Fitting a minibinder to a strand edge and a helical surface of ZapA

An exposed strand edge offers backbone hydrogen bonds, while a nonpolar surface between helices offers places to bury side chains. A binder that covers both must satisfy two kinds of chemistry in one pose. That was the problem posed by this site on the cell division protein ZapA from Eubacteriales.

Target sequence: MNKVRVTILGKEYVLKTPEKEEYVVGLARTIDRTIREIMKADETLSITSACILASLDAFDAKTKMETDVDNLRFQLKDYINDAMQANNKADELEKRVEQLEDEKKDLENQLSLYTLKAKLDDAAEA

Starting minibinder, 65 residues: SEREQRRRFARFLRELERSAAQPGPVEVDVTAFDASPEDTLAALAGASPDVAVGILIAPVFYLRQ

In silico complex, binder last:
């Protein structure tokens, strides 16, 4: 557990966190910049009001990310189903190829027997 | 649980408010607890500026979970 000293809006904060100091310092700079930008856009806002707006932006971003994750999960499910269907079709086609190869072999054997019989019949007449 | 999370958030708020009322740096314990948006916004509505900044930090760590 780390204690990291940061400055936000000119005030010092000591953050008790398991995170690395470099990450926490960067986060504090982002928070400081966000609050200052909100108040610059509307100079009538108190610090507390700017914090409410920054918090709403953070919650909105989280909700949108959760929606994006759900959409990706549905896409992954569809891809998995498509892959299963393609595999099933490949199995069916493989079985049909085996059947056709067996049929071809039977026809080739029948043709060989017919050809031998014809040769034997021709030789007997000669 | 939701009850446990609210108890931890209430403790977080009490400690933050106490630290902000004293001279020196404001101490913020951002160790993991999950405050709902409703609880966070309600706490912000009544907060002094120093406390509001401290509360805002908690949603940022919440997004990291």
């Amino acid at each position: 557990m780390n204690k990291v000293r940061v400055t936000i809006l000119g005030k010092e904060y000591v953050l008790k966190t398991p995170e690395k100091e470099e990450y926490v310092v960067g986060l504090a700079r982002t928070i400081d910049r966000t609050i200052r930008e909100i108040m610059k856009a509307d100079e009538t806002l108190s610090i507390t009001s700017a914090c409410i707006l920054a918090s709403l932006d953070a919650f909105d971003a989280k909700t949108k990310m959760e929606t994006d994750v759900d959409n990706l999960r549905f896409q992954l499910k569809d891809y998995i189903n498509d892959a299963m269907q393609a595999n099933n079709k490949a199995d069916e086609l493989e079985k049909r190829v085996e059947q056709l190869e067996d049929e071809k072999k039977d026809l080739e054997n029948q043709l060989s027997l017919y050809t031998l019989k014809a040769k034997l019949d021709d030789a007997a007449e000669a | 649980s939701e009850r446990e999370q609210r108890r931890r958030f209430a403790r977080f708020l009490r400690e933050l408010e106490r630290s902000a009322a004293q001279p020196g740096p404001v101490e913020v314990d951002v160790t993991a607890f999950d405050a709902s948006p409703e609880d966070t916004l309600a706490a912000l509505a009544g907060a002094s500026p120093d406390v509001a900044v401290g509360i805002l930090i908690a949603p940022v760590f919440y997004l990291r979970q």

The binder paired its strand with target residues E12 to K16 and laid its second and third helices against the target's helices. Each design was made from the best one so far, called the template, and compared with it. All structures and binding changes came from prediction, and none was measured in the lab.

The first design combined T31K and A47T, and the predicted verdict was a loss. Both binder loop positions kept their contacts, 31 with target M1 and 47 through its backbone with target T48. In the third helix, L56 and I57 gained target I31 while P59 lost target F59. These shifts did not clearly explain the loss.

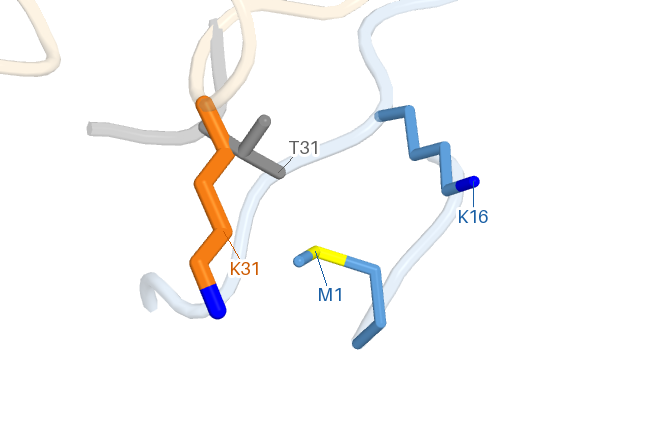
T31K is shown with target M1 and K16, with the old side chain gray, the new one orange and target residues blue. The close-ups each come from a single predicted structure, whose polar contacts are dashed; only those that persist from model to model count as bonds in the text.

The R64W variant looked like neither a better nor a worse binder in the prediction. Near the end of the third helix, arginine had hydrogen-bonded to and packed against target Y23, whereas tryptophan lay on target L27. Nonpolar contact may have offset the lost bond, and the template stayed.

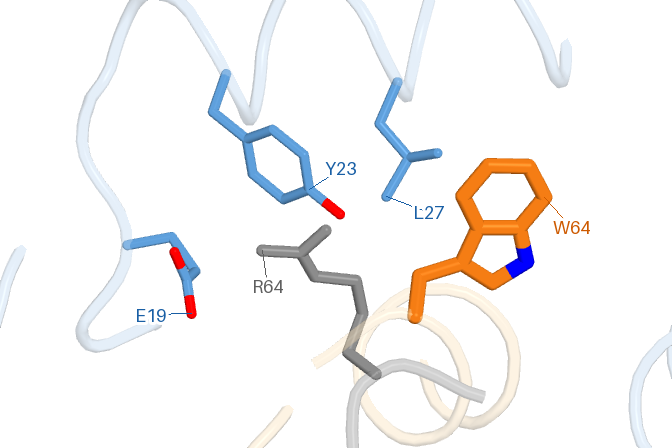
R64W is shown with target E19, Y23 and L27.

Versus the template, P37W with D50T was predicted to bind worse. Threonine in the third helix gave up the salt bridge to target K11. Tryptophan in the second helix added target S55 to its contact with target F59, but binder T40, L41 and P59 lost their packing. Either the missing charge or the added bulk could have been responsible.

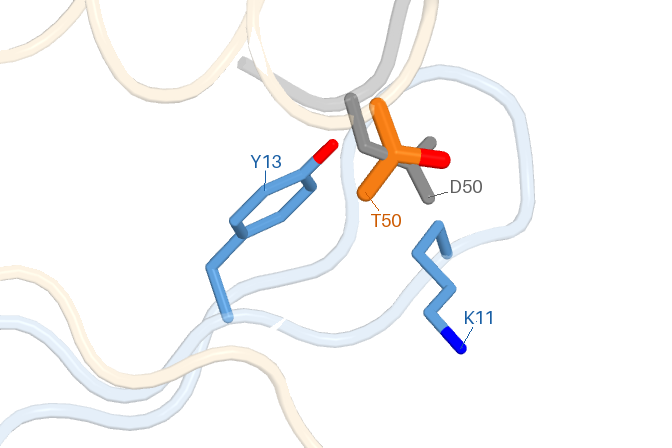
D50T is shown with target K11 and Y13.

When E27L and S48A were introduced, the modelled complex was tighter. On the binder strand, glutamate had only grazed target V14, while leucine packed against it, a natural pairing of nonpolar side chains. Loop position 48 stayed at the fringe of target T48. Binder L56 also gained target I31, and R64 formed a salt bridge with target E19. Neither mutation was tested alone, and both entered the template.

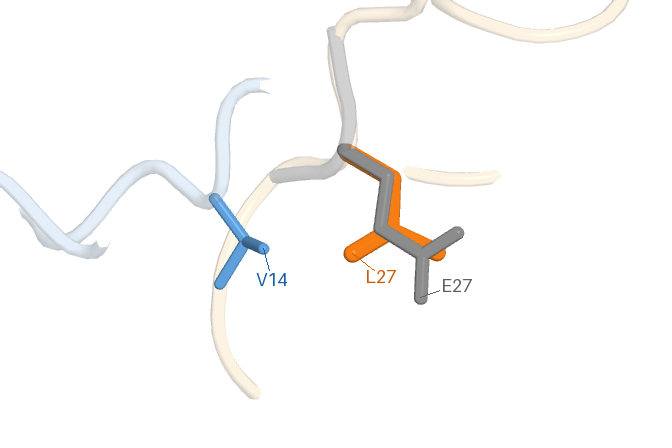
E27L is shown with target V14.

For P25D with F61Y, the computed verdict was a loss. The loop aspartate formed a salt bridge with target R5 but sat near the like charge of target E12. In the third helix, tyrosine kept target L27 but traded L15 and V24 for E19. Repulsion and poorer nonpolar packing were both plausible causes.

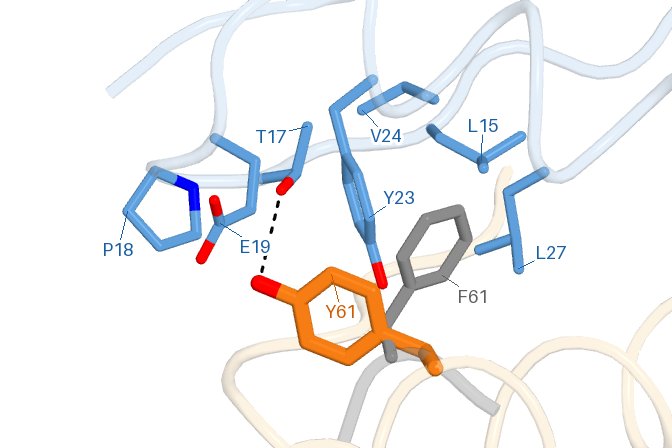
F61Y is shown with target L15, T17, P18, E19, Y23, V24 and L27.

The P37D variant looked like a far worse binder, and the prediction could no longer place it reliably. Proline had rested on target F59, so a carboxylate there probably paid for shedding water without finding a charged partner.

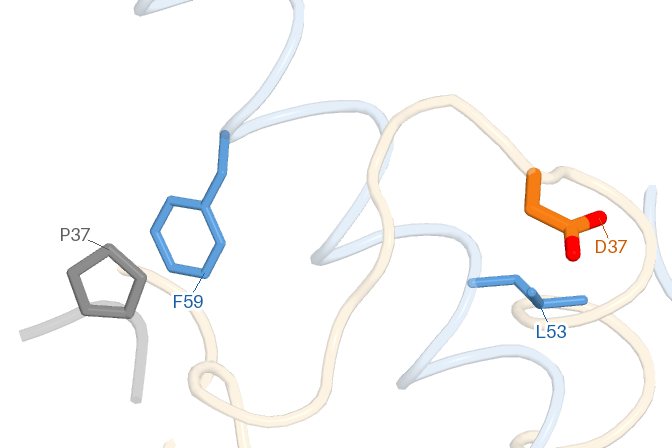
P37D, overlaid on the earlier pose, is shown with target L53 and F59.

Versus the template, V26K with D29Q was expected to bind far worse. Lysine kept the strand's backbone hydrogen bonds and contact with target Y13, but lost target K11. Glutamine only brushed target K16, against which aspartate had packed. Binder T31 and V60 lost contacts too. Both mutations made the strand more positive near target lysines, which may have been unfavorable.

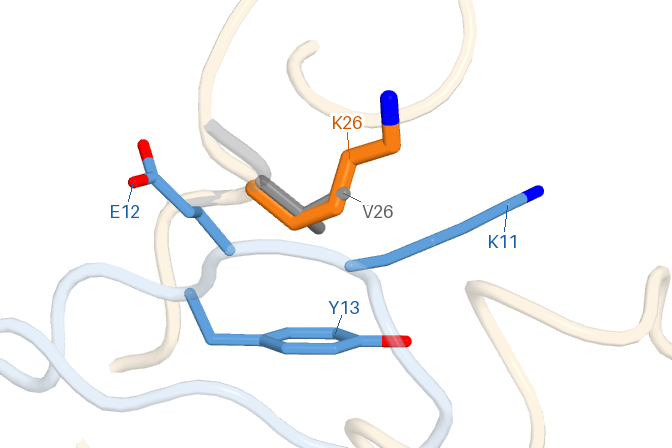
V26K is shown with target K11, E12 and Y13.

When I57S and R64K were introduced, the predicted complex was far weaker and its pose uncertain. In the third helix, isoleucine had packed on target I8 and L15, and arginine had engaged target E19 and Y23. Since position 64 had tolerated tryptophan, the likelier cause was a small, polar serine leaving nonpolar space unfilled, though the pair was never separated.

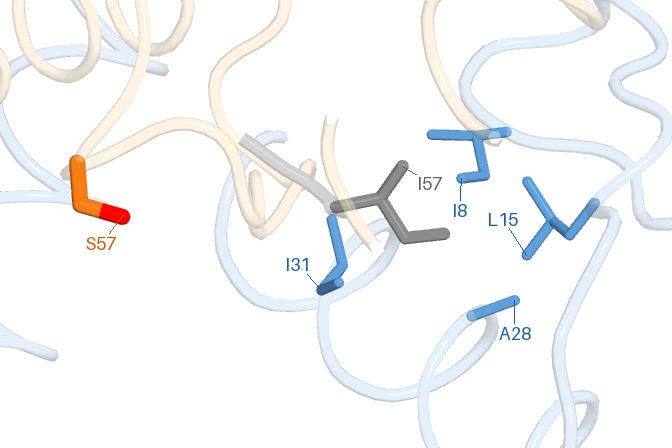
I57S, overlaid on the earlier pose, is shown with target I8, L15, A28 and I31.

For T40V, the predicted verdict was a large loss, with no dependable pose. Threonine in the second helix had packed on target F59, and valine is similar in shape and more hydrophobic. The contacts did not explain this result.

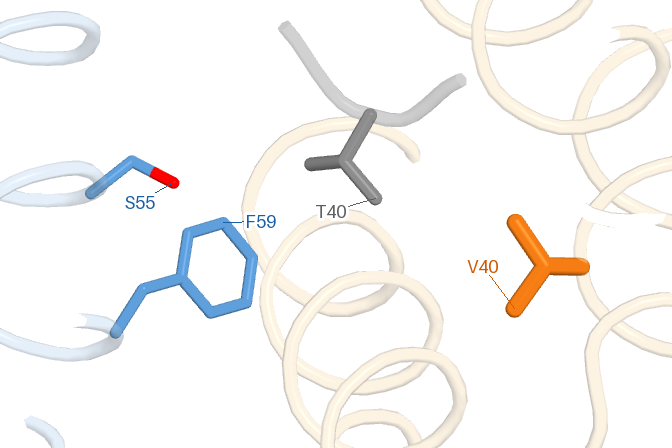
T40V, overlaid on the earlier pose, is shown with target S55 and F59.

The L44F variant looked about as good a binder as the template in the model. Leucine in the second helix had touched target C51 and I52, and phenylalanine extended this to T48 and S55. Meanwhile, binder R64 lost its salt bridge with target E19. The ring fitted, but without a net benefit, so leucine stayed.

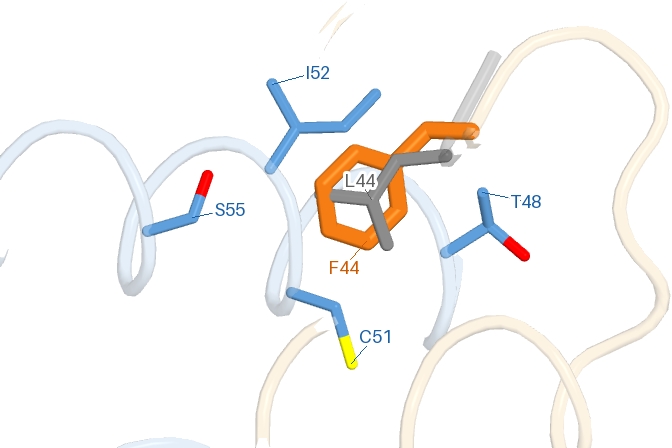
L44F is shown with target T48, C51, I52 and S55.

Versus the template, L44R was predicted to bind far worse and could not be docked with confidence. Because this position had accepted a bulky ring, the trouble was probably charge rather than size: target C51 and I52 offered arginine no counter-charge.

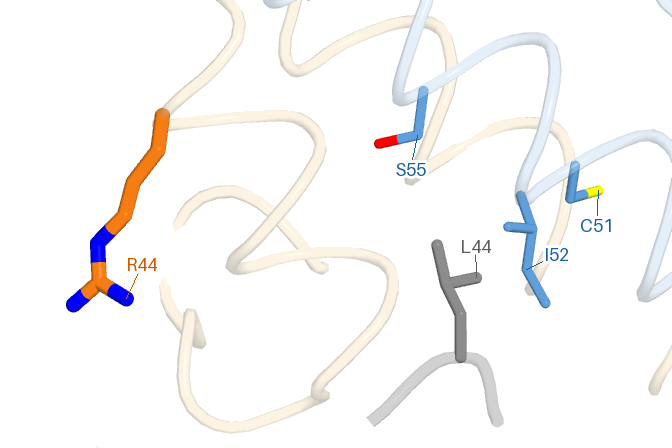
L44R, overlaid on the earlier pose, is shown with target C51, I52 and S55.

When A48G and A52K were introduced, the modelled complex was far weaker, with no trustworthy arrangement. In the third helix, A52 had sat against target T48 and C51, where a long, charged lysine may not have fitted. Glycine could also have loosened the preceding loop, although A48 had hardly met the target.

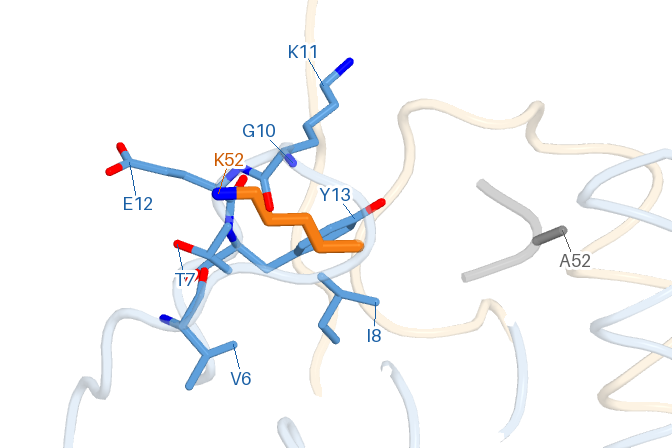
A52K, overlaid on the earlier pose, is shown with target V6, T7, I8, G10, K11, E12 and Y13.

For F61H, the computed verdict was neutral. Histidine left phenylalanine's target partners L15, V24 and L27 for P18, and binder V60 lost target I31. So much lost packing at no apparent cost suggested that phenylalanine was not essential, though it was retained.

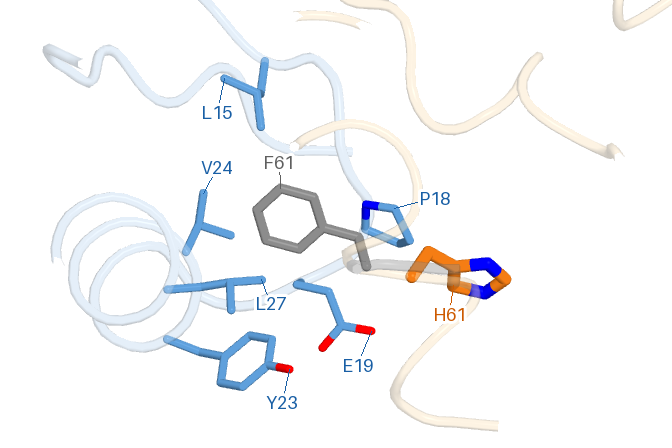
F61H is shown with target L15, P18, E19, Y23, V24 and L27.

The variant with A20K and L56N looked like a far worse binder, and its predicted placement was unreliable. A20, in the first helix, had no consistent target contact. L56, in the third, had nestled among target I31, I35, C51, A54 and S55. Burying a polar amide there was the likelier problem, although an effect of lysine on the fold could not be excluded.

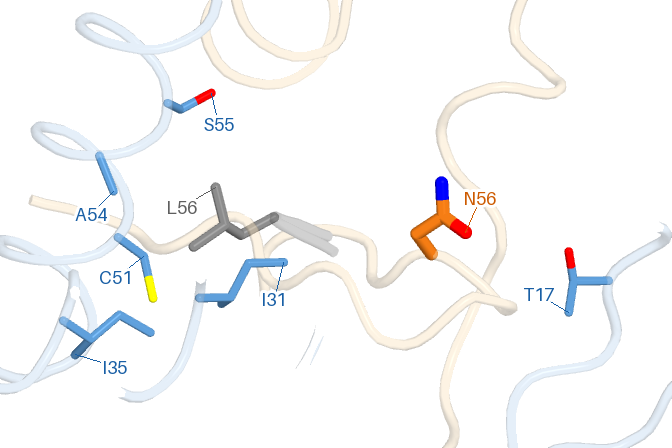
L56N, overlaid on the earlier pose, is shown with target T17, I31, I35, C51, A54 and S55.

Versus the template, P37L with V53L was expected to bind worse. L37 added target L56 to F59, and L53, in the third helix, added target L9, I47 and C51 to I8 and Y13. More contact did not mean better fit. The larger side chains may have crowded the interface, or proline may have helped shape the second helix.

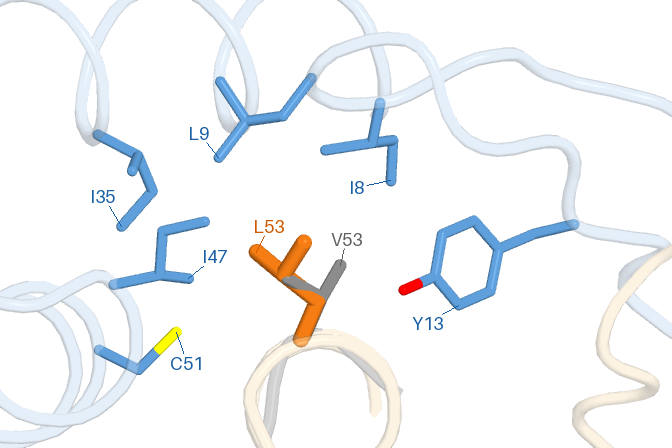
V53L is shown with target I8, L9, Y13, I35, I47 and C51.

When P59L was introduced, the predicted complex was tighter. Proline had made no lasting contact in the template, whereas leucine packed on target S55 and F59. It also restored a backbone NH within the third helix, so both packing and helix stability may have helped. Binder D29 gained a salt bridge with target K16, T31 reached target P18 and I57 reached target Y13, while R64 lost its packing on target Y23 and its salt bridge with E19. This design became the template.

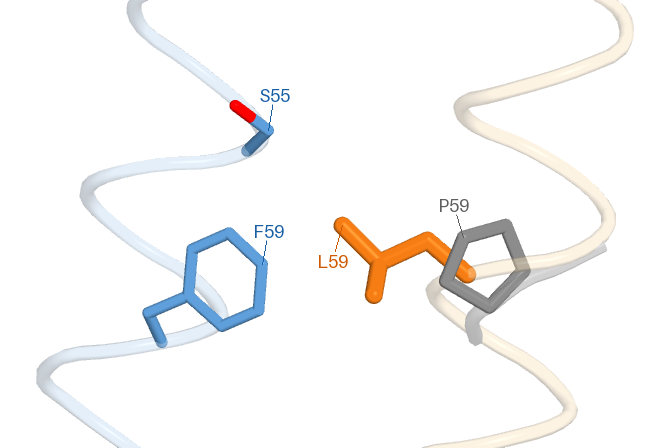
P59L is shown with target S55 and F59.

For L63I, the predicted verdict was neutral. Late in the third helix, isoleucine kept leucine's packing on target A58, F59 and K62 but lost a backbone hydrogen bond to K62. Either nonpolar shape seemed adequate, and leucine stayed.

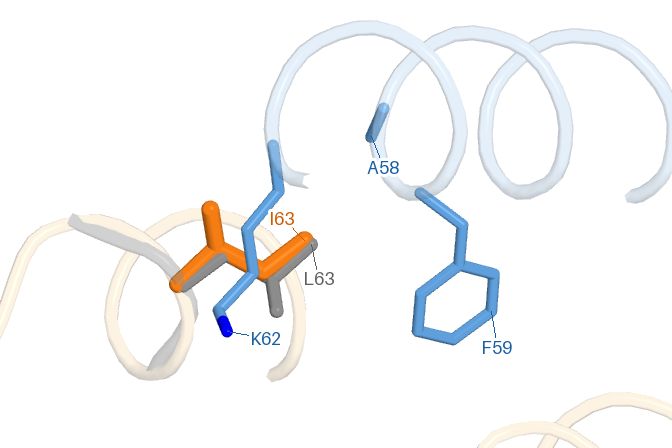
L63I is shown with target A58, F59 and K62.

The P25A variant looked neither better nor worse in predicted binding. In the loop before the binder strand, alanine kept contact with target E12 and lost V14. That contact apparently mattered little, and the template was unchanged.

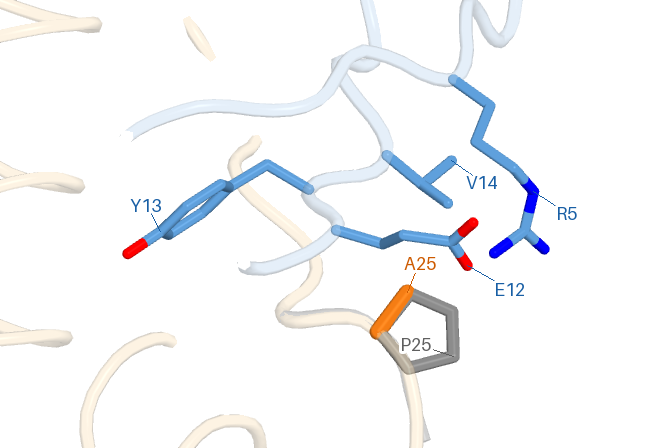
P25A is shown with target R5, E12, Y13 and V14.

The best design overall carried E27L, S48A and P59L. It was predicted to bind far better than the starting minibinder, with a confidently modelled interface.

Final sequence: SEREQRRRFARFLRELERSAAQPGPVLVDVTAFDASPEDTLAALAGAAPDVAVGILIALVFYLRQ

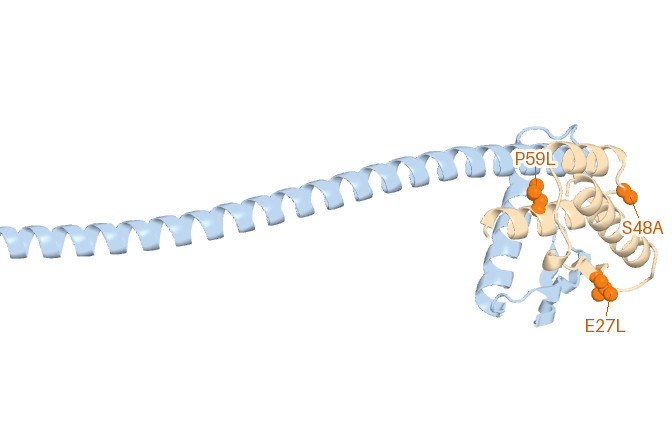
The final complex is shown with the target pale blue, the binder pale orange and side chains that differ from the start as orange spheres.

For this target, the predictions favored a strand in which binder V26, V28 and the adjoining V30 hydrogen-bonded to the backbone of target E12, V14 and K16. The best design placed leucine at 27 over target V14, with aspartates at 29 and 50 facing target K16 and K11, although those preferences rested on paired mutations.

On the helices, the predictions favored nonpolar packing: leucine or phenylalanine at 44, small alanine at 52, valine at 53, and L56 and I57 against the target's aliphatic residues. Around target F59, they favored keeping P37 and T40 and placing leucine at 59, the only mutation that improved predicted binding by itself. Binder positions 25, 61, 63 and 64 each tolerated a substitution.

The predictions argued against aspartate at 37, arginine at 44 and even the conservative valine at 40. Less directly, they discouraged polar residues at 56 and 57, lysine at 26 or 52, and extra bulk at 37 or 53.